# How edits to a nanobody change its predicted fit on archaeal SRP19

A single phenylalanine stands out at this site, the only aromatic side chain in a patch made mostly of lysines and arginines. The patch belongs to the signal recognition particle 19 kDa protein (SRP19) from Archaea, which binds the particle's RNA. The binder is a nanobody, a single antibody domain that reaches its target mainly through three loops, CDR1 to CDR3. Both the structures and the binding effects below are presumably sensible estimates from a structure prediction model; nobody has measured them.

Target sequence: MARREYNDIILWPEYFDSGISRKKGRRVSKELSVTSPSCEDIFNVCRRLSLNPELEKGRAHPSRWYDPKGRVKVMKKFSKSETIIKVAKALSSRKK

Starting nanobody: EVQLVESGGGLVQAGGSLRLSCVASGITLSGKILAWYRQPPGNERDWVATISSSQTNPADSVKGRFTVSRDNAKNTLYLQMNSLEPEDTATYYCWDLDTGIWGQGTLVTVSS

Backbone model:
């Protein structure tokens, strides 16, 4: 239980937001991004992918301290880069 | 070329059962993260269930009624649907996370 924090990956809504520049925190291409994703959207996607997510509302990305949008902690089952891409693909799958 | 082809849909009475298949070609399904989605008439696509490795995760609305499984020898994903309700009427799609490819869908109609 206590060791979860050492291996967890933090996913911020800014990582996936088409309205955020890479300088301000976006971590995926605009083609893989979505408009204004909520931390709840990210949590649900992570749950569907069996990443054992934990929702942390009230947290703000360091580069956007003035706009707390929450974050999601997930168990590390893939590298952080792979996890971000898998989550982005799952977030965008509903549009078709 | 990568293809996913769903089959097994049809008309069934409420309370009945149906098994859907999704056969893959051009990719191997073993070890992949795969999902079933459904699109009710006039509505958006909804998540139904995911399988990853040997673990499965169904949506709350179908938990206990639908079971997802995979047969690696046949390169096929299955959805066993039991205790069907009219609200389960939809076109059912299989989906592969890594490629982002959808099948063309199979229609399930549940009559009361």
């Amino acid at each position: 239980m206590a060791r979860r924090e050492y291996n967890d990956i933090i996913l911020w809504p800014e990582y996936f937001d088409s309205g955020i520049s890479r300088k301000k925190g976006r971590r995926v291409s605009k083609e893989l991004s979505v408009t204004s994703p909520s931390c709840e959207d990210i949590f649900n996607v992570c749950r569907r992918l069996s990443l054992n997510p934990e929702l942390e509302k009230g947290r703000a990305h360091p580069s956007r301290w003035y706009d707390p949008k929450g974050r999601v902690k997930v168990m590390k089952k893939f590298s952080k880069s792979e996890t971000i891409i898998k989550v982005a693909k799952a977030l965008s799958s509903r549009k078709k | 070329e990568v293809q996913l082809v769903e089959s097994g849909g049809g008309l069934v009475q409420a309370g009945g059962s149906l098994r859907l298949s999704c056969v893959a070609s051009g990719i191997t399904l073993s070890g992949k993260i795969l999902a079933w989605y459904r699109q009710p008439p006039g509505n958006e696509r909804d998540w139904v269930a995911t399988i990853s490795s040997s673990q499965t995760n169904p949506a709350d609305s179908v938990k206990g009624r639908f079971t997802v499984s995979r047969d690696n020898a046949k390169n096929t994903l299955y959805l066993q649907m039991n205790s069907l309700e009219p609200e389960d009427t939809a076109t059912y799609y299989c989906w592969d996370l890594d490629t982002g490819i959808w099948g063309q869908g199979t229609l399930v109609t549940v009559s009361s």

Numbering runs sequentially along each chain, so the nanobody's numbers are not a standard antibody scheme. The aromatic residue is the target's Phe78, in a loop with Lys77. Nearby, Arg47, Arg48 and Leu49 lie in a helix that runs out into Ser50, and another helix presents Lys86, Lys89, Ala90 and Ser93. The site therefore offers positive charge, a few small greasy spots and some polar groups. In the starting model, the nanobody's Ile33 (CDR1) covers target Leu49 and Phe78, CDR2 runs along Arg47 and Arg48, and CDR3 lies against the lysine-bearing helix. Each round edits the best design so far, called the parent.

Round 1. The edits are p.Ile33Val in CDR1, p.Thr50Tyr in CDR2 and p.Leu97Glu in CDR3. The triple variant ranks far lower than the parent, which stays in place. In the parent, Ile33 rests on target Leu49 and Phe78, the Thr50 side chain hydrogen-bonds to the backbone of target Arg48, and Leu97 lies against target Lys86, Lys89 and Ala90. The model cannot place the variant reliably, so its new contacts are unreadable. Glutamate could in principle attract the lysines, but any such benefit does not rescue the set, and the loss cannot be assigned to one edit.

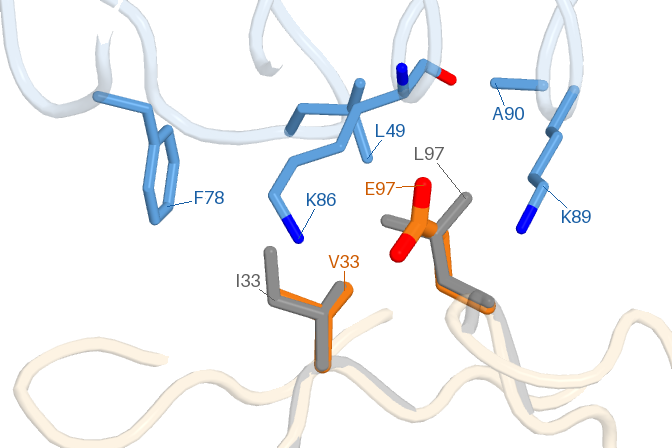
Close-up of p.Leu97Glu and p.Ile33Val laid onto the earlier design's pose, with old side chains gray, new ones orange, and the target's Leu49, Phe78, Lys86, Lys89 and Ala90 blue. Here and below, any dashes link polar atoms that lie close in one sampled model; a bond that most other predictions lack is treated as absent in the text.

Round 2. The edit is p.Ser52Val, in CDR2. Computed binding goes up, and the valine variant becomes the parent. Ser52 makes only a marginal contact with target Ser50, whereas Val52 settles against target Leu49. The likely reason is that a greasy side chain suits a greasy neighbor better than a small polar one does.

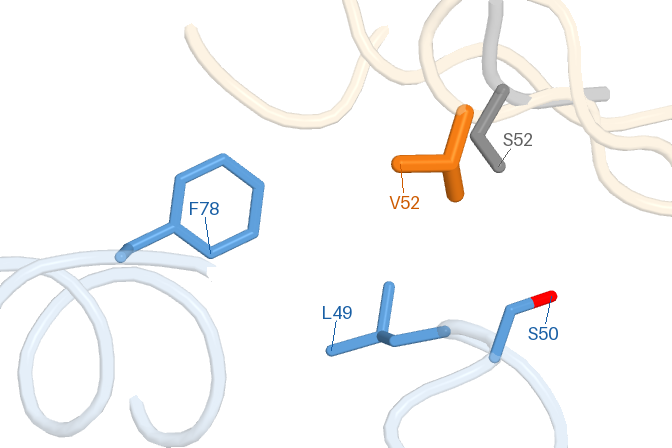
Close-up of p.Ser52Val with the target's Leu49, Ser50 and Phe78.

Round 3. The edit is p.Pro58Tyr, near the end of CDR2. It brings a predicted gain, and Tyr58 is carried forward alongside Val52. Neither the proline nor the tyrosine holds a steady contact with the target. Elsewhere, the nanobody's Trp95 gains a contact with target Lys89, while Asn57 loses its hydrogen bond to the backbone of target Arg47 and Leu97 loses touch with target Ala90. These mixed shifts do not explain the gain.

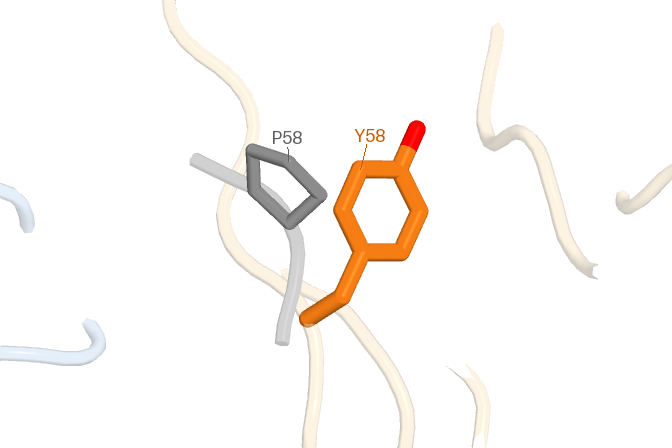
Close-up of p.Pro58Tyr, where no target residue is close enough to be drawn.

Round 4. The edit is p.Gln55Tyr, in CDR2. The variant is expected to be a much weaker binder, so Gln55 stays. In the parent, Gln55 lies against target Ser50 and hydrogen-bonds to target Lys77. Tyr55 still leans on Lys77 but loses both the hydrogen bond and the Ser50 contact. Asn57 regains its bond to the backbone of target Arg47, yet Trp95 loses target Lys89. A plausible reading is that the bulky ring fits poorly where a slimmer polar chain served both neighbors.

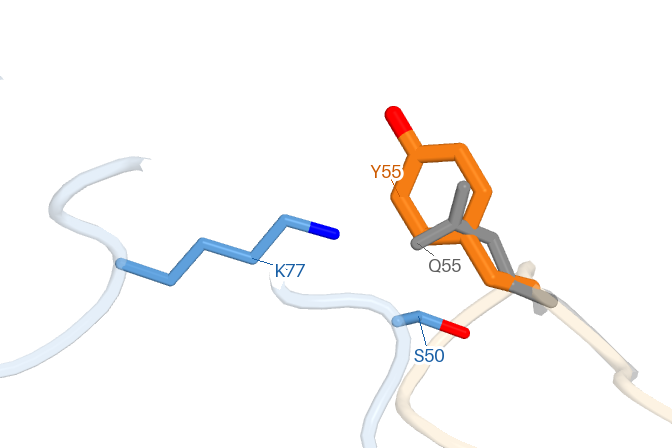
Close-up of p.Gln55Tyr with the target's Ser50 and Lys77.

Round 5. The edits are p.Ile33Leu in CDR1, p.Gln55Ser in CDR2 and p.Trp95Gln in CDR3. Together they produce a large predicted loss, and the parent is kept. There, Ile33 covers target Phe78 and Lys86, Gln55 engages target Ser50 and Lys77, and Trp95 spreads over target Lys89, Ala90 and Ser93. The variant has no dependable pose to compare. Replacing tryptophan with glutamine removes a broad aromatic surface, which may contribute, but this round cannot separate the three edits.

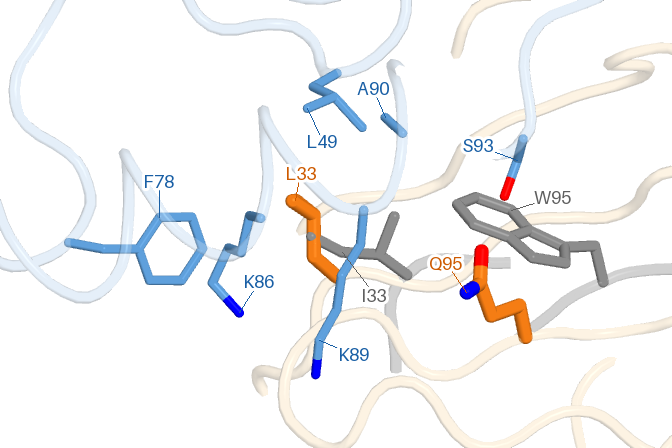
Close-up of p.Ile33Leu and p.Trp95Gln with the target's Leu49, Phe78, Lys86, Lys89, Ala90 and Ser93.

Round 6. The edit is p.Asp98Glu, in CDR3. The variant ranks level with the parent, which remains the reference. Asp98 forms a salt bridge with target Lys86, and its backbone hydrogen-bonds to target Lys89. Glu98 keeps the backbone bond but not the salt bridge, even though it carries the same charge. The salt bridge may therefore add little to the predicted binding.

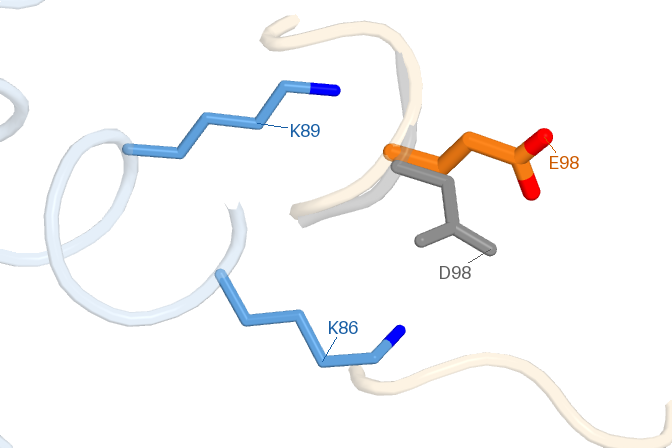
Close-up of p.Asp98Glu with the target's Lys86 and Lys89.

Round 7. The edit is p.Ile33Leu alone, in CDR1. Computed binding goes down sharply, and Ile33 is retained. The isoleucine lies on target Phe78 and Lys86; the leucine variant has no trustworthy pose, so its contacts cannot be compared. Both side chains are greasy and equal in size, which suggests that the position of the branch matters here. This edit by itself is enough for a large loss, though what the other two edits of round 5 contribute stays open.

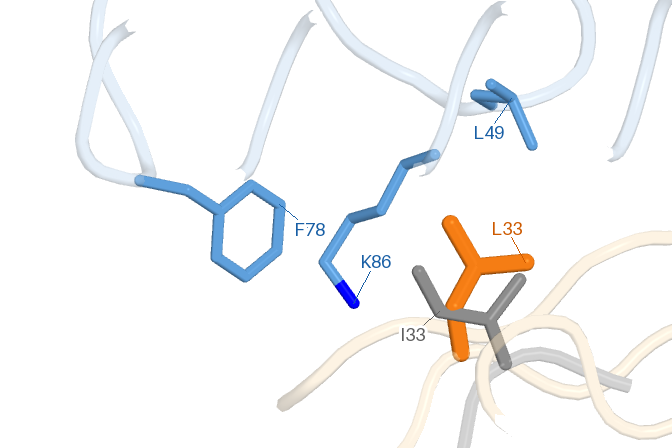
Close-up of p.Ile33Leu with the target's Leu49, Phe78 and Lys86.

Round 8. Three CDR2 edits come together: p.Thr50Met, p.Val52Trp and p.Asn57Ala. The variant ranks far below the parent and is dropped. In the parent, Thr50 sits against target Arg48 and Val52 against target Leu49 and Ser50. Asn57 also lies on Arg48, with side-chain hydrogen bonds to that residue's backbone and to Ser50. None of the replacements can be placed with confidence. Alanine cannot make the side-chain hydrogen bonds of asparagine, a probable cost, but the shares of the three edits remain unknown.

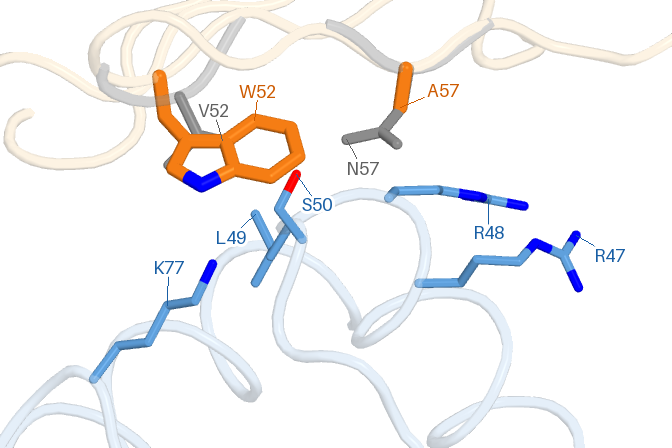
Close-up of p.Val52Trp and p.Asn57Ala laid onto the earlier design's pose, with the target's Arg47, Arg48, Leu49, Ser50 and Lys77.

Round 9. The edit is p.Leu97Met, in CDR3. It is expected to make a far weaker binder, and Leu97 stays. The leucine nestles among target Leu49, Lys86 and Lys89; the methionine keeps the first two but loses Lys89. Since methionine is also greasy, hydrophobicity alone does not seem to be enough at this spot.

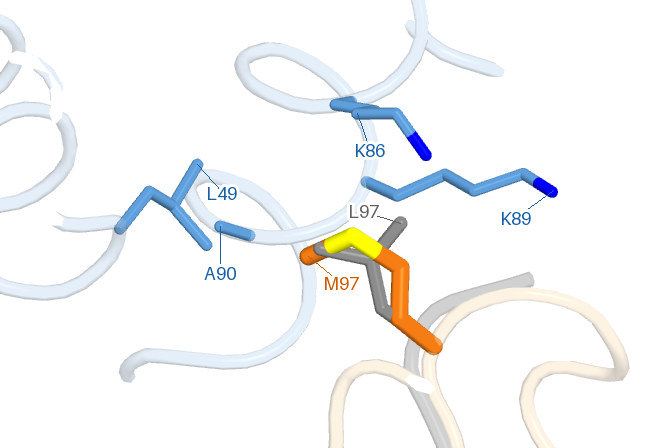
Close-up of p.Leu97Met with the target's Leu49, Lys86, Lys89 and Ala90.

Round 10. The edit is p.Trp95Tyr, in CDR3. It gives a clear predicted loss, so the tryptophan is kept. Trp95 lies across target Lys89, Ala90 and Ser93, while Tyr95 is left with a hydrogen bond to Ser93. Asn57 gains a bond to the backbone of target Arg47 and Leu97 touches target Ala90, but neither makes up the difference. The smaller ring probably covers too little of the helix.

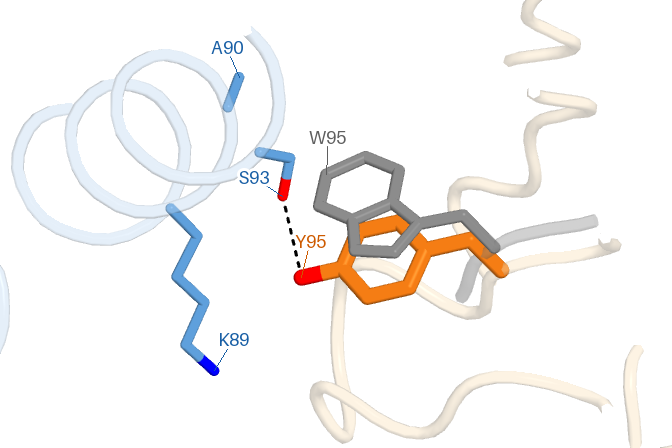
Close-up of p.Trp95Tyr with the target's Lys89, Ala90 and Ser93.

Round 11. The edit is p.Leu97Gln, in CDR3. The variant ranks far lower, and the parent is unchanged. Leu97 has its greasy side chain against target Leu49, Lys86 and Lys89. No reliable pose emerges for Gln97, so the new contacts are unknown. A polar side chain is probably a poor substitute beside Leu49.

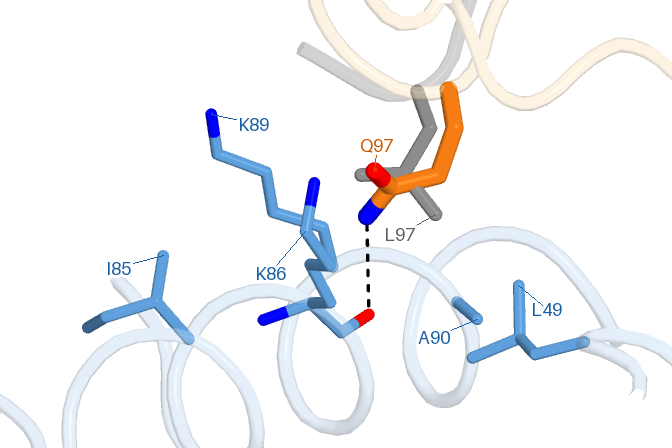
Close-up of p.Leu97Gln with the target's Leu49, Ile85, Lys86, Lys89 and Ala90.

Round 12. The edit is p.Asp98Gly, in CDR3. Computed binding barely moves, and the parent keeps its aspartate. Glycine has no side chain to form the salt bridge with target Lys86, but the backbone hydrogen bond to target Lys89 persists. As with Glu98, losing the salt bridge costs little in the prediction, which hints that the backbone bond matters more.

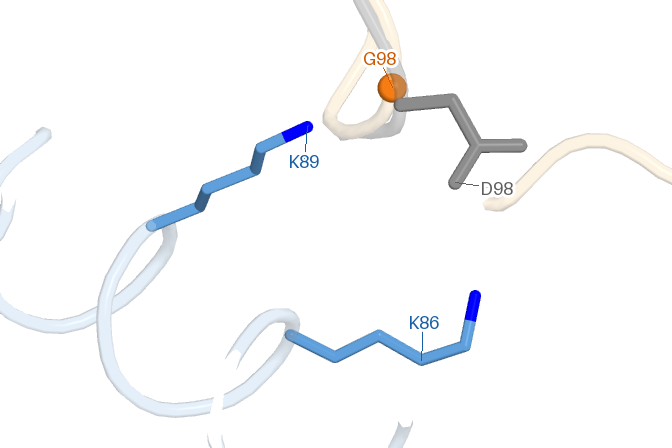
Close-up of p.Asp98Gly with the target's Lys86 and Lys89.

Round 13. The edit is p.Leu97Ile, in CDR3. A large predicted loss follows, and Leu97 remains. Ile97 still meets target Leu49 and Lys86 but no longer Lys89. Ile33 gains a contact with Leu49, and Asn57 gains a hydrogen bond to the backbone of target Arg47, without rescuing the design. Isoleucine matches leucine in size and greasiness, so side-chain shape is the likelier issue.

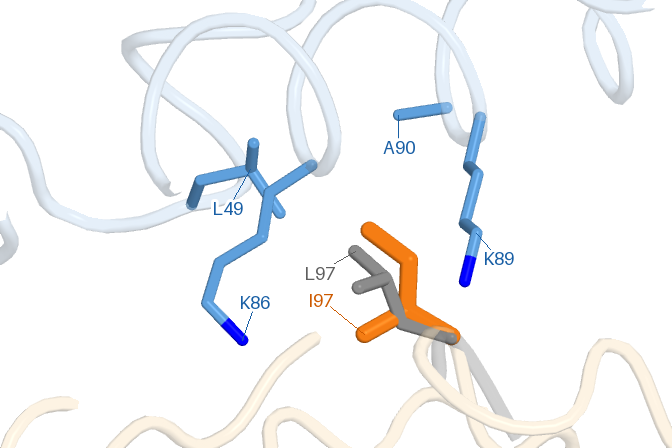
Close-up of p.Leu97Ile with the target's Leu49, Lys86, Lys89 and Ala90.

Round 14. The edit is p.Asn57Trp, in CDR2. The variant is expected to be a far weaker binder, and Asn57 stays. The asparagine lies on target Arg48 and hydrogen-bonds to both that residue's backbone and Ser50. The tryptophan has no confident placement. Its bulk is the likely problem where a compact polar side chain had fitted.

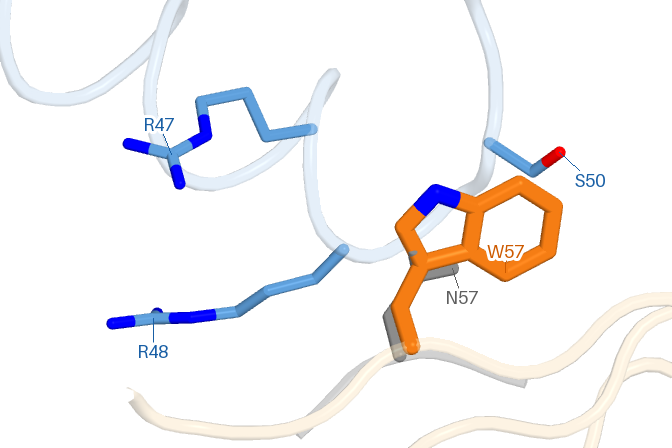
Close-up of p.Asn57Trp with the target's Arg47, Arg48 and Ser50.

Round 15. The edit is p.Asp98Tyr, in CDR3. The variant ranks lower by a clear margin, so the parent stands. Tyr98 loses the salt bridge to target Lys86 and keeps the backbone bond to target Lys89, exactly the contact change seen with glutamate and glycine. The listed contacts therefore do not explain the difference; the bulk of the ring may.

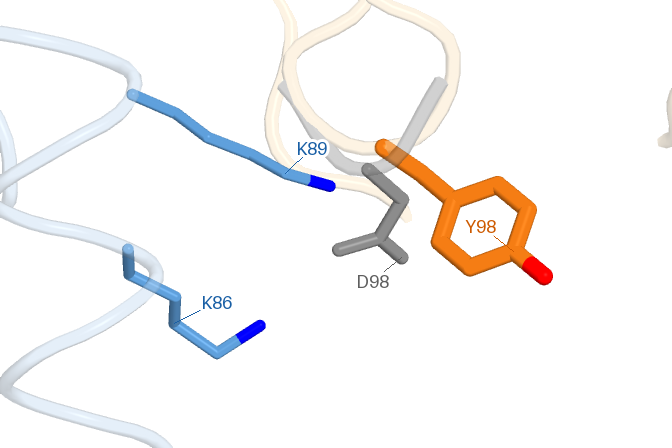
Close-up of p.Asp98Tyr with the target's Lys86 and Lys89.

Round 16. The edit is p.Gln55Glu, in CDR2. The prediction is essentially unchanged, and Gln55 is kept. Glu55 still lies against target Ser50 and exchanges the hydrogen bond with target Lys77 for a salt bridge. The acid suits the lysine's positive charge, but apparently no better than the neutral amide does.

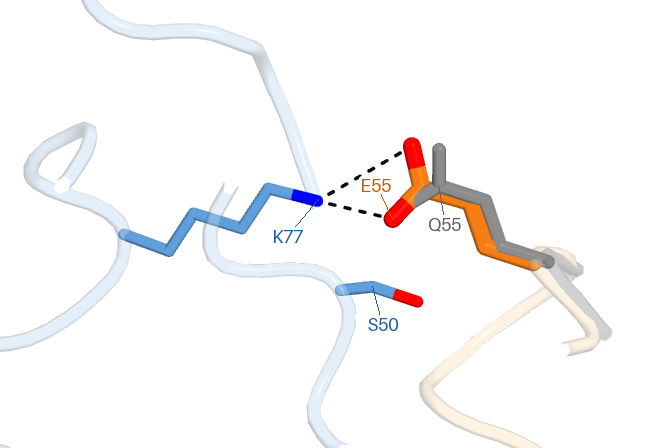
Close-up of p.Gln55Glu with the target's Ser50 and Lys77.

Round 17. The edit is p.Asn57Tyr, in CDR2. Computed binding falls steeply, and the asparagine is retained. Its contacts with target Arg48 and Ser50 have no readable replacement, because the tyrosine variant lacks a confident pose. Tyrosine can hydrogen-bond, so size looks like the more probable obstacle.

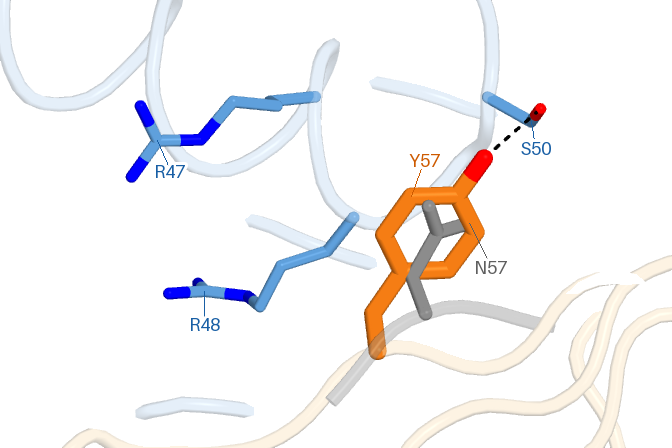
Close-up of p.Asn57Tyr with the target's Arg47, Arg48 and Ser50.

Round 18. The edits are p.Leu29Ile in CDR1, p.Asn57Thr in CDR2 and p.Gly100Ser in CDR3. The combination ranks higher, and all three are carried forward. Thr57 keeps the hydrogen bond to the backbone of target Arg48 and its contact with that residue; it still touches target Ser50 but no longer hydrogen-bonds to it. Residue 29 has no steady target contact before or after, and Ser100 only grazes target Lys89. Threonine is small and polar, which plausibly suits the site, but the gain belongs to the set.

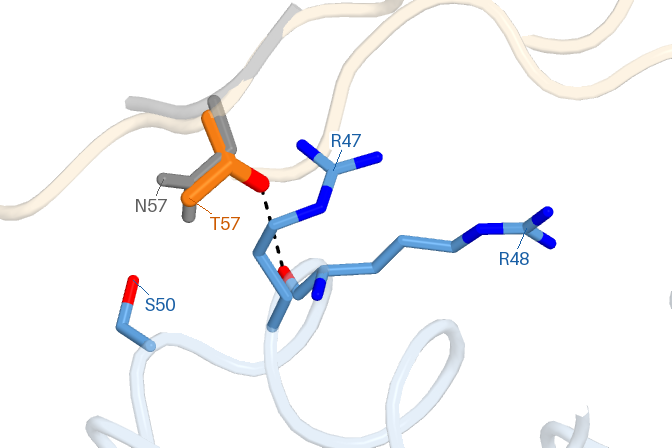
Close-up of p.Asn57Thr with the target's Arg47, Arg48 and Ser50.

Round 19. The edit is p.Leu97Tyr, in CDR3. It brings a large predicted loss, and the parent from round 18 stands. Leu97 sits against target Leu49, Lys86 and Lys89, while Tyr97 cannot be placed reliably. The larger, partly polar ring is probably a poor match for the space leucine fills.

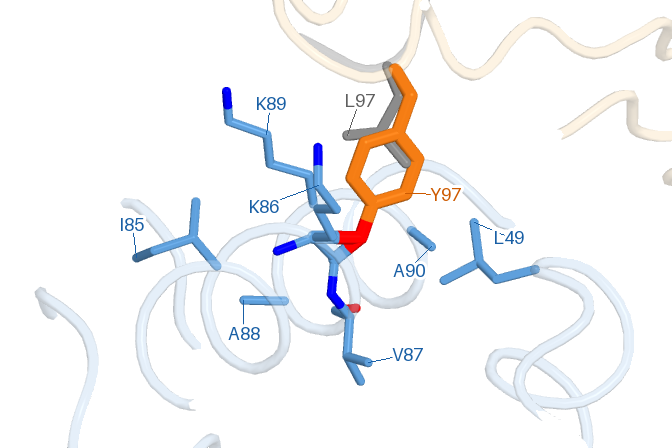
Close-up of p.Leu97Tyr with the target's Leu49, Ile85, Lys86, Val87, Ala88, Lys89 and Ala90.

The best design overall is the round 18 variant, which combines p.Leu29Ile, p.Ser52Val, p.Asn57Thr, p.Pro58Tyr and p.Gly100Ser. It ranks far higher than the start, with moderate confidence in its modelled interface.

Final nanobody: EVQLVESGGGLVQAGGSLRLSCVASGITISGKILAWYRQPPGNERDWVATIVSSQTTYADSVKGRFTVSRDNAKNTLYLQMNSLEPEDTATYYCWDLDTSIWGQGTLVTVSS

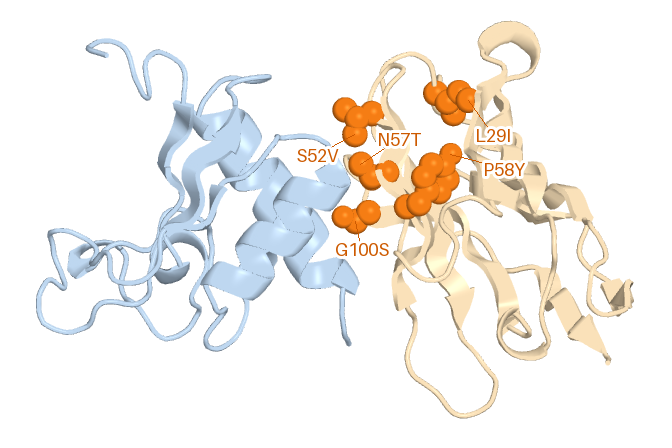
The whole final complex, with the target pale blue, the nanobody pale orange, and the side chains that differ from the start shown as orange spheres.

What the predictions favor for this target is a compact greasy core with polar groups around it. Leucine at nanobody position 97 is the firmest preference: methionine, isoleucine, glutamine and tyrosine each cost a great deal, so both greasiness and shape seem to count against target Leu49, Lys86 and Lys89. Isoleucine is favored at 33, beside target Phe78 and Lys86, and even leucine is a poor substitute. Position 95 favors the broad tryptophan over tyrosine along target Lys89, Ala90 and Ser93.

In CDR2, valine at 52 suits target Leu49. Position 57 calls for a small side chain that can hydrogen-bond to the backbone of target Arg48; tryptophan and tyrosine are best avoided, while threonine is supported only as part of a set. Position 55 accepts glutamine or glutamate near target Lys77, but not tyrosine. Position 98 tolerates aspartate, glutamate or glycine, and tyrosine is worse.

Some points stay open. Tyrosine at 58 helps without a visible contact, and the edits at 50 were tried only in losing combinations. The nanobody's Lys63 lies close to target Arg47, a pairing of like charges that no round tests. On so basic a surface, adding positive charge is a sensible thing to avoid, but negative charge is no guaranteed gain: neither the salt bridge gained at 55 nor the one lost at 98 shifts the prediction much.